A nanobody against a Flavobacteriaceae glyoxylase family protein

The starting design is a nanobody (VHH) that sets its three CDR loops and part of its framework against strands and helices of a glyoxylase family protein from Flavobacteriaceae.

Target sequence: MIKRDTVMRVGRPTDHLEEITKMYVEGLGFEVIGGFDGHSNFSGRMVGHPKHHYHLEFTTHTNEKAGRAPSLENLLIFYVSNETEYKNAISRISNSGFKKVKSFNPYWEGGAQTFEDLDGYRVVINNGESPF

Starting nanobody: QVQLQESGGGLVQAGESLRLSCAASGGTFNIWLMGWFRQAPGKEREFVASILSNGTAFYAMDFVKGRFTISRDNSKNTLYLQMNSLKPEDTAVYYCAALKQRGGGVVLAEDRYWGQGTQVTVSS

Folding the sequences together gives this model.
């Protein structure tokens, strides 16, 4: 059963394991909370905060290329309603190698900013409360 | 059972430097990630920097990056934090942490070993 407290991991492939990990640590204020090296030709880095209900995992394969994001709509969306924390989040992600981009979906143009990582995956920082 | 002992804290003037050390002992085989955290009075403990056994370093914030340098000597199981151009806002208890690699390669932050902390005080 997927319960209210079930932990979610978001997996993302990359050809730039250490670089993408640094981007998310520095840009989103995560820390490295786990990982592995050279297991069945994979290496991984988990980033997030301990005891959170979610974290990210970046993986790379020794012999297979991950390539870039398959579309402009693969989003991670963070709701940061406090104005000071929002401005701080925007400043940090802007200074960590993410590029500010126009959202493909115009829904995210109001009260939010969209950023693209080095692999073409996108992060939205929204200045509103979660609608749920 | 890993034991961590920090040293090198103290009182310094703004603009000065300190080097923190953390010696690991007691089952140090397979320590994968080591790191520094800090906690100012009345604040939550915050991540400062971490370093993998392969030497790859991660830093929490751009303003500490460039002033602080994390390093480790795997032969001595010792972690270092070189802190330059210290500011009063760097005043905190600094904690060493370590994560061991488990079978299957998954490491969980909840299995971290912690040191007792060392006080760093930066006066203006």
């Amino acid at each position: 059963m997927i319960k209210r407290d079930t932990v979610m991991r978001v997996g993302r492939p990359t050809d730039h394991l250490e670089e993408i990990t640094k981007m998310y640590v520095e840009g989103l204020g995560f820390e490295v909370i786990g990982g592995f090296d050279g297991h069945s030709n994979f290496s991984g880095r988990m980033v997030g905060h301990p005891k959170h209900h979610y974290h990210l995992e970046f993986t790379t394969h020794t012999n297979e290329k991950a390539g870039r994001a398959p579309s402009l709509e693969n989003l991670l969306i963070f709701y940061v309603s406090n104005e000071t924390e929002y401005k701080n989040a925007i400043s940090r992600i802007s200074n960590s190698g993410f590029k500010k981009v126009k959202s493909f979906n115009p829904y995210w143009e109001g009260g939010a900013q969209t950023f693209e990582d080095l692999d073409g995956y996108r992060v939205v920082i929204n200045n509103g409360e979660s609608p749920f | 059972q890993v034991q961590l002992q920090e040293s090198g804290g103290g009182l310094v003037q703004a603009g000065e430097s300190l080097r923190l050390s953390c010696a690991a002992s007691g089952g140090t085989f397979n320590i994968w990630l080591m790191g520094w955290f800090r906690q100012a009075p009345g604040k939550e403990r915050e991540f400062v920097a971490s370093i993998l056994s392969n030497g790859t370093a991660f830093y929490a914030m751009d303003f500490v990056k460039g002033r602080f340098t994390i390093s480790r000597d795997n032969s001595k199981n010792t972690l270092y934090l070189q802190m330059n151009s210290l500011k009063p806002e760097d005043t905190a208890v600094y904690y060493c942490a370590a994560l061991k690699q488990r079978g299957g390669g998954v490491v969980l932050a909840e299995d971290r070993y912690w040191g007792q902390g060392t006080q760093v005080t930066v006066s203006s």

Numbering runs sequentially along each chain and follows no antibody scheme. Every structure and outcome here comes from computation, not from an experiment.

In the binder's CDR1, W32 rests on target V32, G34, G35 and R45 and hydrogen bonds to target D37, while its neighbor L33 meets target V32. In CDR2, L52 lies against target R45, T56 against target E18, and F58 across target T21, K22 and V32. In CDR3, V107 touches target G34, A109 pairs its backbone with target I33, and R112 forms a salt bridge with target E31. Framework F37 and F47 also contact that glutamate. Each variant is built on the incumbent, the best design so far, and all substitutions are in the binder.

If T56→D and Y59→E are made, binding is predicted to be poorer. Position 56 in CDR2 still lies against target E18, but now places one carboxylate beside another. Position 59 only grazes target V25 and E26 as either residue. Charge repulsion is a plausible cost, and a new salt bridge from binder D62 to target R92 does not rescue the variant. The starting design stays.

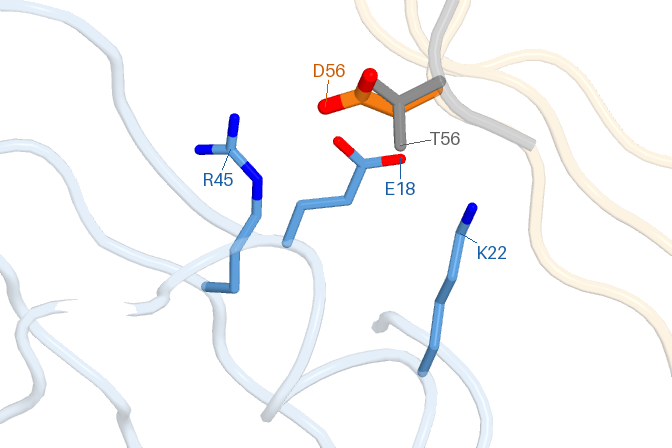
T56→D with target E18, K22 and R45, showing the old side chain in gray, the new one in orange and the target's residues in blue. Only one of the repeated predictions is pictured each time, with dashes for its possible hydrogen bonds; the description keeps to bonds found in a majority of the models.

For Y59→V, L99→W and A109→F, the prediction is a regression from the incumbent. Positions 59 and 99 remain at the fringe of the interface. The clearer change is at 109 in CDR3, where alanine had a backbone hydrogen bond to target I33 and nestled against target I33 and P50, while phenylalanine holds no lasting contact. The ring may be too bulky to let the backbones meet. None of the three is kept.

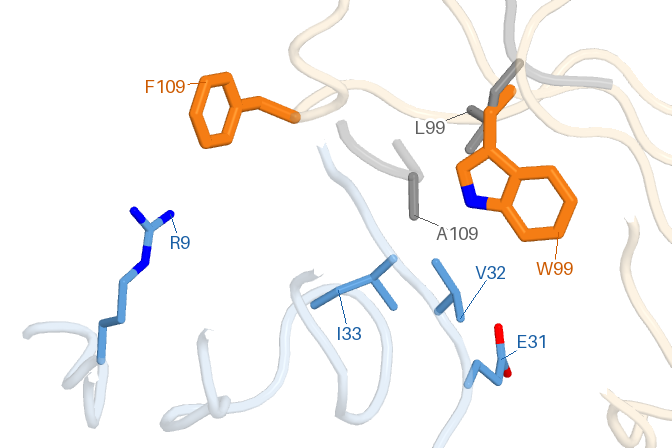
A109→F and L99→W with target R9, E31, V32 and I33, the old binder superimposed on the new pose.

The variant with L33→K and F58→M has greatly diminished predicted binding and is dropped. Binder L33 and F58 both covered target V32, and the variant has no reliable placement from which to read new contacts. Bringing a charge to this nonpolar patch while removing an aromatic ring probably disrupts it, though the two effects cannot be separated.

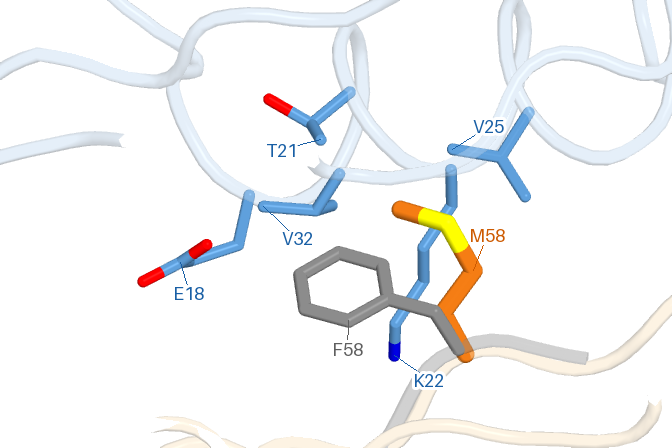
F58→M, overlaid on the earlier design's pose, with target E18, T21, K22, V25 and V32.

With S53→W and G105→Q, binding is expected to be better. Serine 53 in CDR2 had no consistent partner, whereas tryptophan lies against target D37 and hydrogen bonds to it. An indole offers both reach and an NH donor, which suits an aspartate. In CDR3, position 105 trades a faint touch on target G35 and F36 for one on target H39. Tryptophan is the likelier contributor, but it is not tested alone. Both substitutions enter the incumbent.

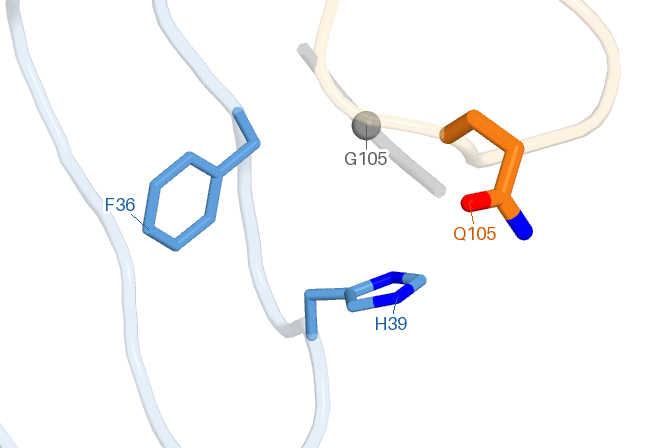
G105→Q with target F36 and H39.

Together, L99→V, Q105→G and V107→A give a predicted improvement on the incumbent. Valine 107 was by now only brushing target I33, G34 and G35, and alanine makes a backbone hydrogen bond with G35. Binder V99 withdraws from the target, and the restored G105 skims target G35 and F36. In the framework, M61 moves from target R92 to E26, and binder D62 forms a salt bridge with target R92. Trimming these side chains together may help CDR3 settle along the strand. All three are carried forward.

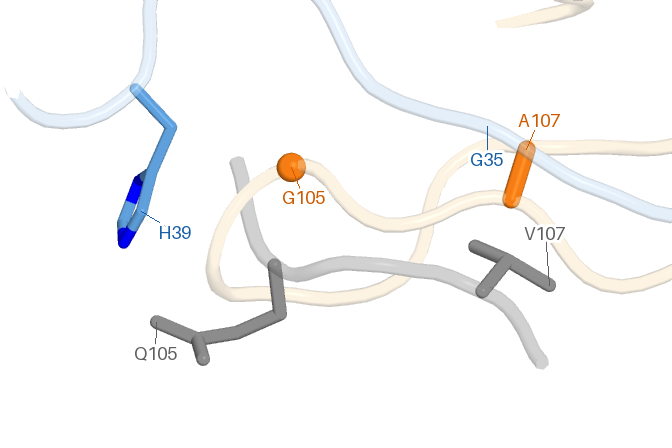
V107→A and Q105→G with target G35 and H39.

In the variant carrying L33→V and L108→R, modelled binding is sharply diminished. Binder L33 sat on target V32, while L108 in CDR3 lightly touched target I33, G34 and M46. No dependable arrangement emerges after the change. Valine may fall short of its partner, or arginine may be ill suited to nonpolar surroundings. The incumbent stands.

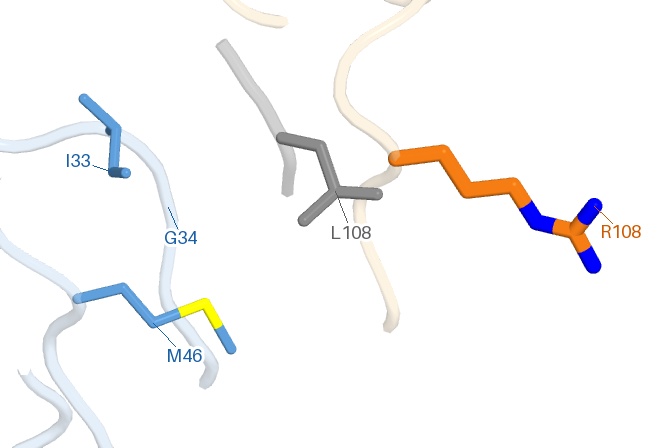
L108→R, overlaid on the earlier design's pose, with target I33, G34 and M46.

If F58→Y, G104→R and G105→F are made, binding is predicted to be far poorer. Tyrosine 58 keeps target T21, K22 and V32 but loses V25. In CDR3, R104 gains a hydrogen bond to target H39 and F105 presses on target G35. However, the binder shifts, and although its W53 now reaches target G35, its W32 leaves target V32, G34 and G35. The new contacts apparently cannot repay that loss, and the variant is discarded.

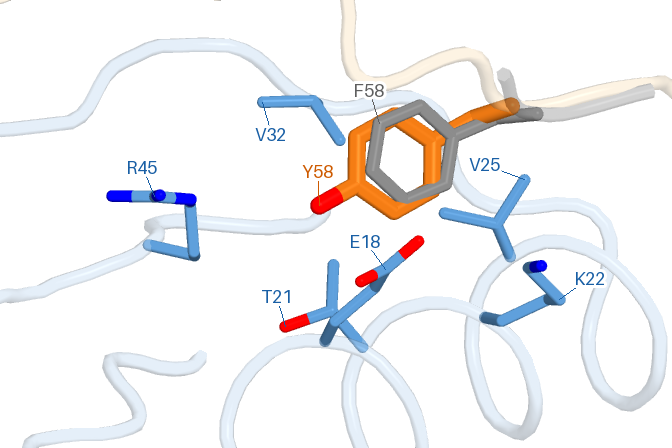
F58→Y with target E18, T21, K22, V25, V32 and R45.

The pair L52→D and G105→D is computed to be a large regression. Aspartate 52 replaces leucine's packing on target R45 with a salt bridge, while D105 loses glycine's light contact with the strand. Again the binder moves and its W32 comes off target V32, G34 and G35. Arginine has a hydrocarbon stem as well as a charge, and nonpolar contact with it may matter more here than charge pairing. Neither substitution is kept.

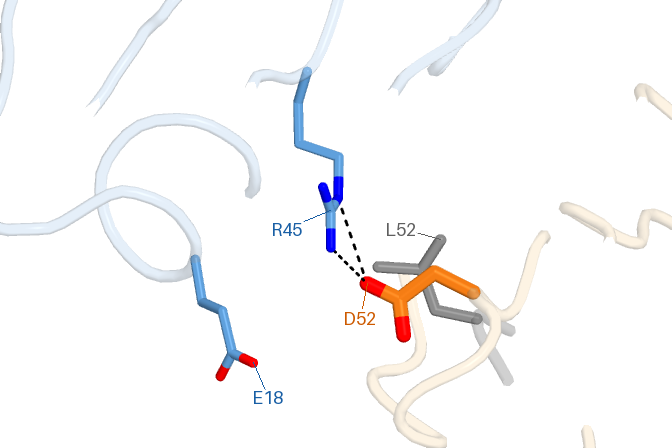
L52→D with target E18 and R45.

The variant with F29→S and G104→D shows enhanced predicted binding. Position 29 in CDR1 has no persistent target contact before or after, and position 104 in CDR3 only grazes target H39 in both forms. The contacts do not explain this gain. The variant becomes the incumbent.

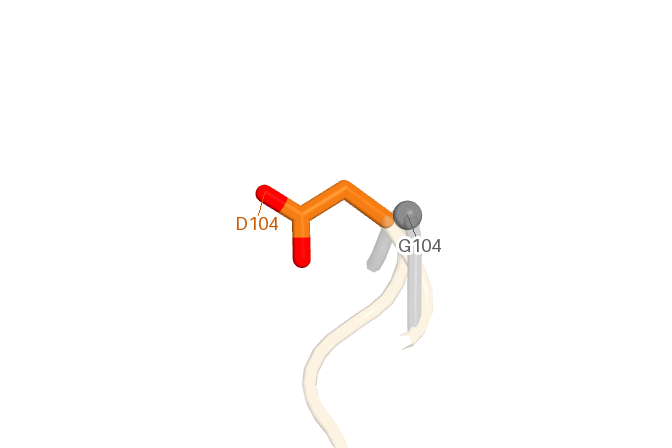
G104→D, with no target residue near enough to be drawn.

With T56→V, A107→V and R112→A, binding is expected to be poorer. Valine 56 still meets target E18, though without threonine's hydroxyl. Valine 107 touches target G35 and retains the backbone hydrogen bond, so that bond does not require alanine. Alanine 112 gives up the salt bridge to target E31, the most evident loss and a reasonable suspect. The incumbent is unchanged.

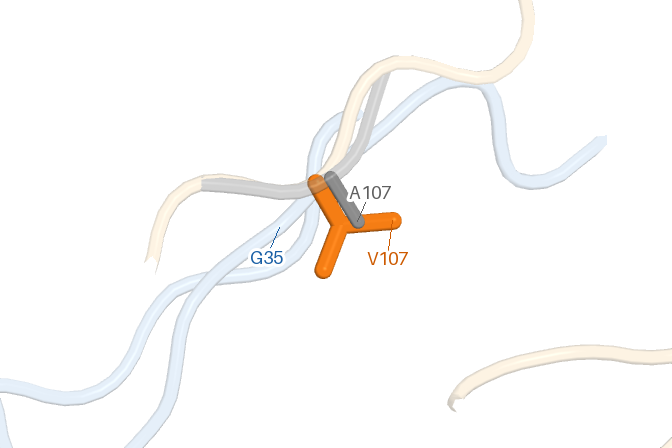
A107→V with target G35.

For W53→N and A107→F, the model gives a regression from the incumbent. The shorter asparagine loses tryptophan's hold on target D37. Phenylalanine 107 keeps its backbone bond and spreads over target V32, G34 and G35, exactly the surface that binder W32 vacates as it leans onto target D37. The two rings seem to compete for one site. Both substitutions are set aside.

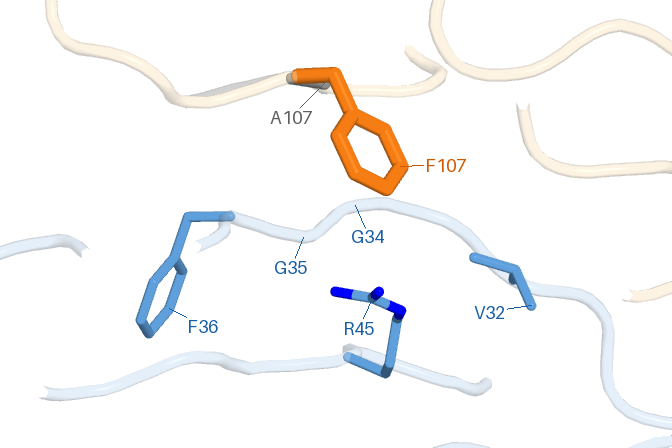
A107→F with target V32, G34, G35, F36 and R45.

In the variant carrying G105→D and L108→V, predicted binding is diminished. Aspartate 105 skims target G35, F36 and now H39, while valine 108 keeps a faint touch on target I33 and loses G34. Binder E110 gains contact with target K51. These small changes offer no clear cause, and the incumbent stays.

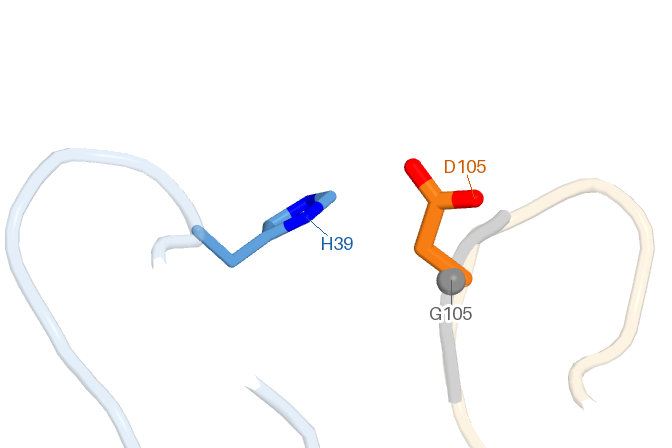
G105→D with target H39.

If G105→F, V106→T and L108→I are made, binding is predicted to be poorer. All three CDR3 positions remain in glancing contact with the target, with phenylalanine extending toward target D37 and H39. Over in CDR2, the incumbent's hydrogen bond from N54 to target E18 disappears, so the cost may be indirect. The variant is not retained.

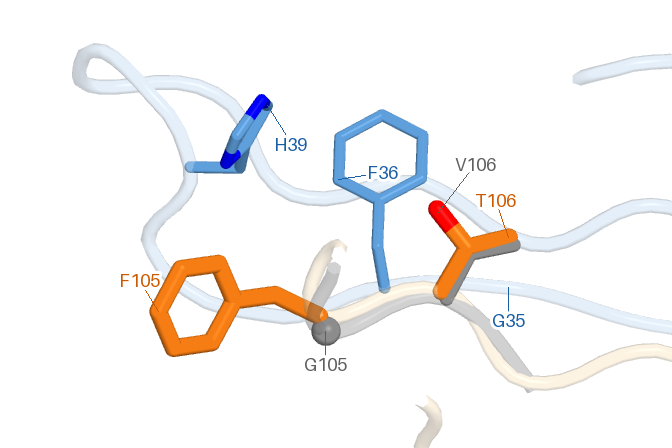
G105→F and V106→T with target G35, F36 and H39.

Together, W32→F and F58→I bring a steep predicted regression. Phenylalanine 32 touches target G35, F36 and R45 but no longer covers V32 or G34, and it has no donor for the hydrogen bond to target D37. Isoleucine 58 keeps target K22 and V25 and loses T21 and V32. Both replacements are hydrophobic, which suggests that size and shape matter too. The incumbent stands.

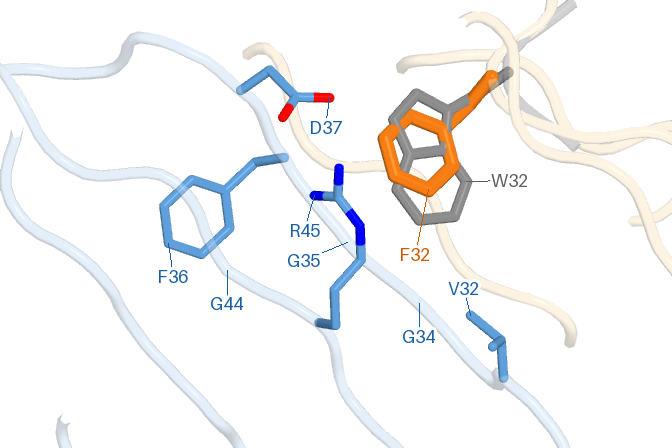
W32→F with target V32, G34, G35, F36, D37 and R45.

The variant with T56→S and G105→S has diminished modelled binding and is left behind. Serine 56 still meets target E18, and serine 105 adds only a brush with target H39 to glycine's light contacts. Losing threonine's methyl group or glycine's backbone freedom could matter, but the contacts leave the cause open.

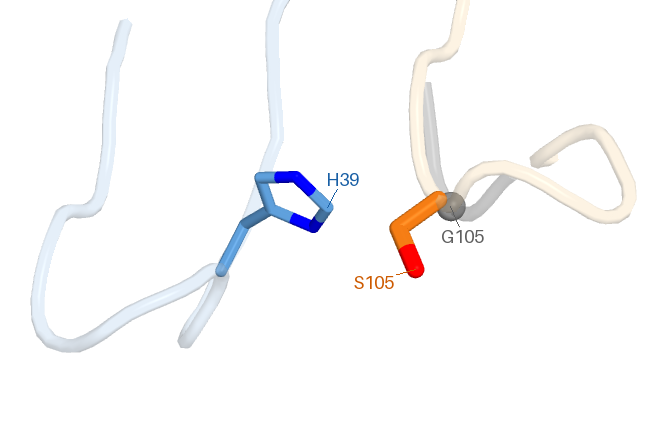
G105→S with target H39.

With W32→S and L52→Q, binding is expected to be much poorer. Binder W32 spanned the strand surface and shared target R45 with binder L52, and the variant cannot be placed with any certainty. A small polar serine cannot cover the area of an indole, and glutamine is more polar than leucine, so the center of the interface probably loses its support. Neither is adopted.

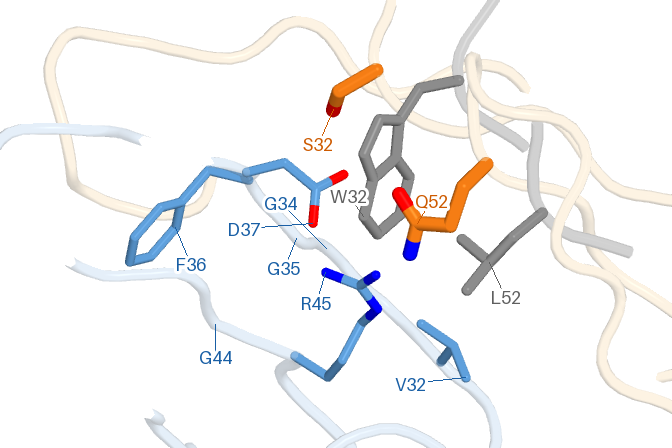
W32→S and L52→Q with target V32, G34, G35, D37 and R45.

For A57→E and F58→E, the prediction is a large regression. Position 57, formerly just within reach of target K22 and E26, gains a backbone hydrogen bond to K22, and binder D104 gains one to target H39. Glutamate 58, however, keeps only target K22 of the ring's former partners and sits near target E18 and E26. Lost packing and like-charge repulsion probably outweigh the new bonds, and the incumbent stays.

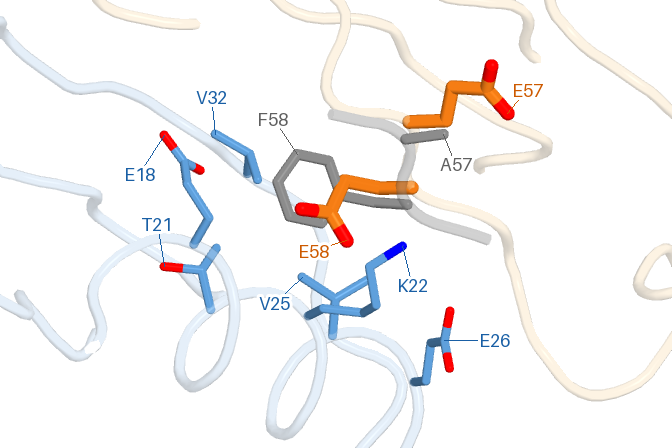
F58→E and A57→E with target E18, T21, K22, V25, E26 and V32.

The best design overall carries F29→S, S53→W, L99→V, G104→D and V107→A, with position 105 back at glycine. It is predicted to bind far better than the start, and its interface is modelled with confidence.

Final nanobody: QVQLQESGGGLVQAGESLRLSCAASGGTSNIWLMGWFRQAPGKEREFVASILWNGTAFYAMDFVKGRFTISRDNSKNTLYLQMNSLKPEDTAVYYCAAVKQRGDGVALAEDRYWGQGTQVTVSS

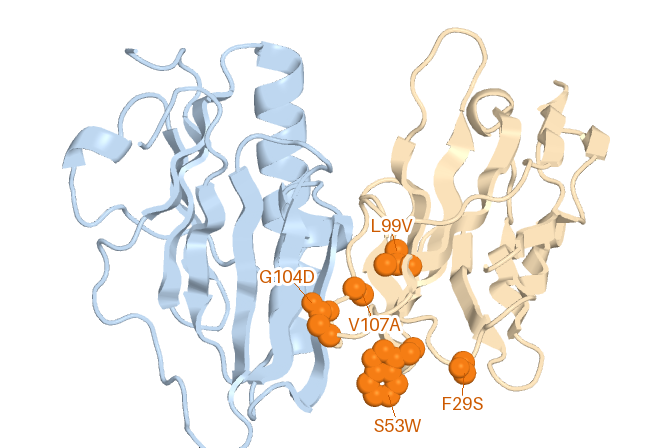
The whole final complex, with the target in pale blue, the binder in pale orange and the side chains that differ from the start as orange spheres.

Against this target, the predictions favor a binder anchored by aromatic rings: tryptophan at 32, over target G34 and G35 and bonded to D37, and phenylalanine at 58, between the target's helix and its V32. Leucines at binder 33 and 52 support them on target V32 and R45. Around this core, the favored design meets the target's acidic residues with W53 at target D37, neutral N54 and T56 at target E18, and R112, F37 and F47 at target E31. In CDR3, it pairs backbone with target G35 and I33 through small alanines at 107 and 109, and keeps glycine at 105.

The predictions disfavor acidic side chains at binder 56 and 58, smaller or polar replacements in the core, removal of the R112 salt bridge, and CDR3 bulk that displaces binder W32 or breaks the backbone pairing. Because the substitutions come in groups, these preferences are inferences. The recurring pattern is that an added hydrogen bond or salt bridge does not rescue predicted binding once the aromatic packing is lost.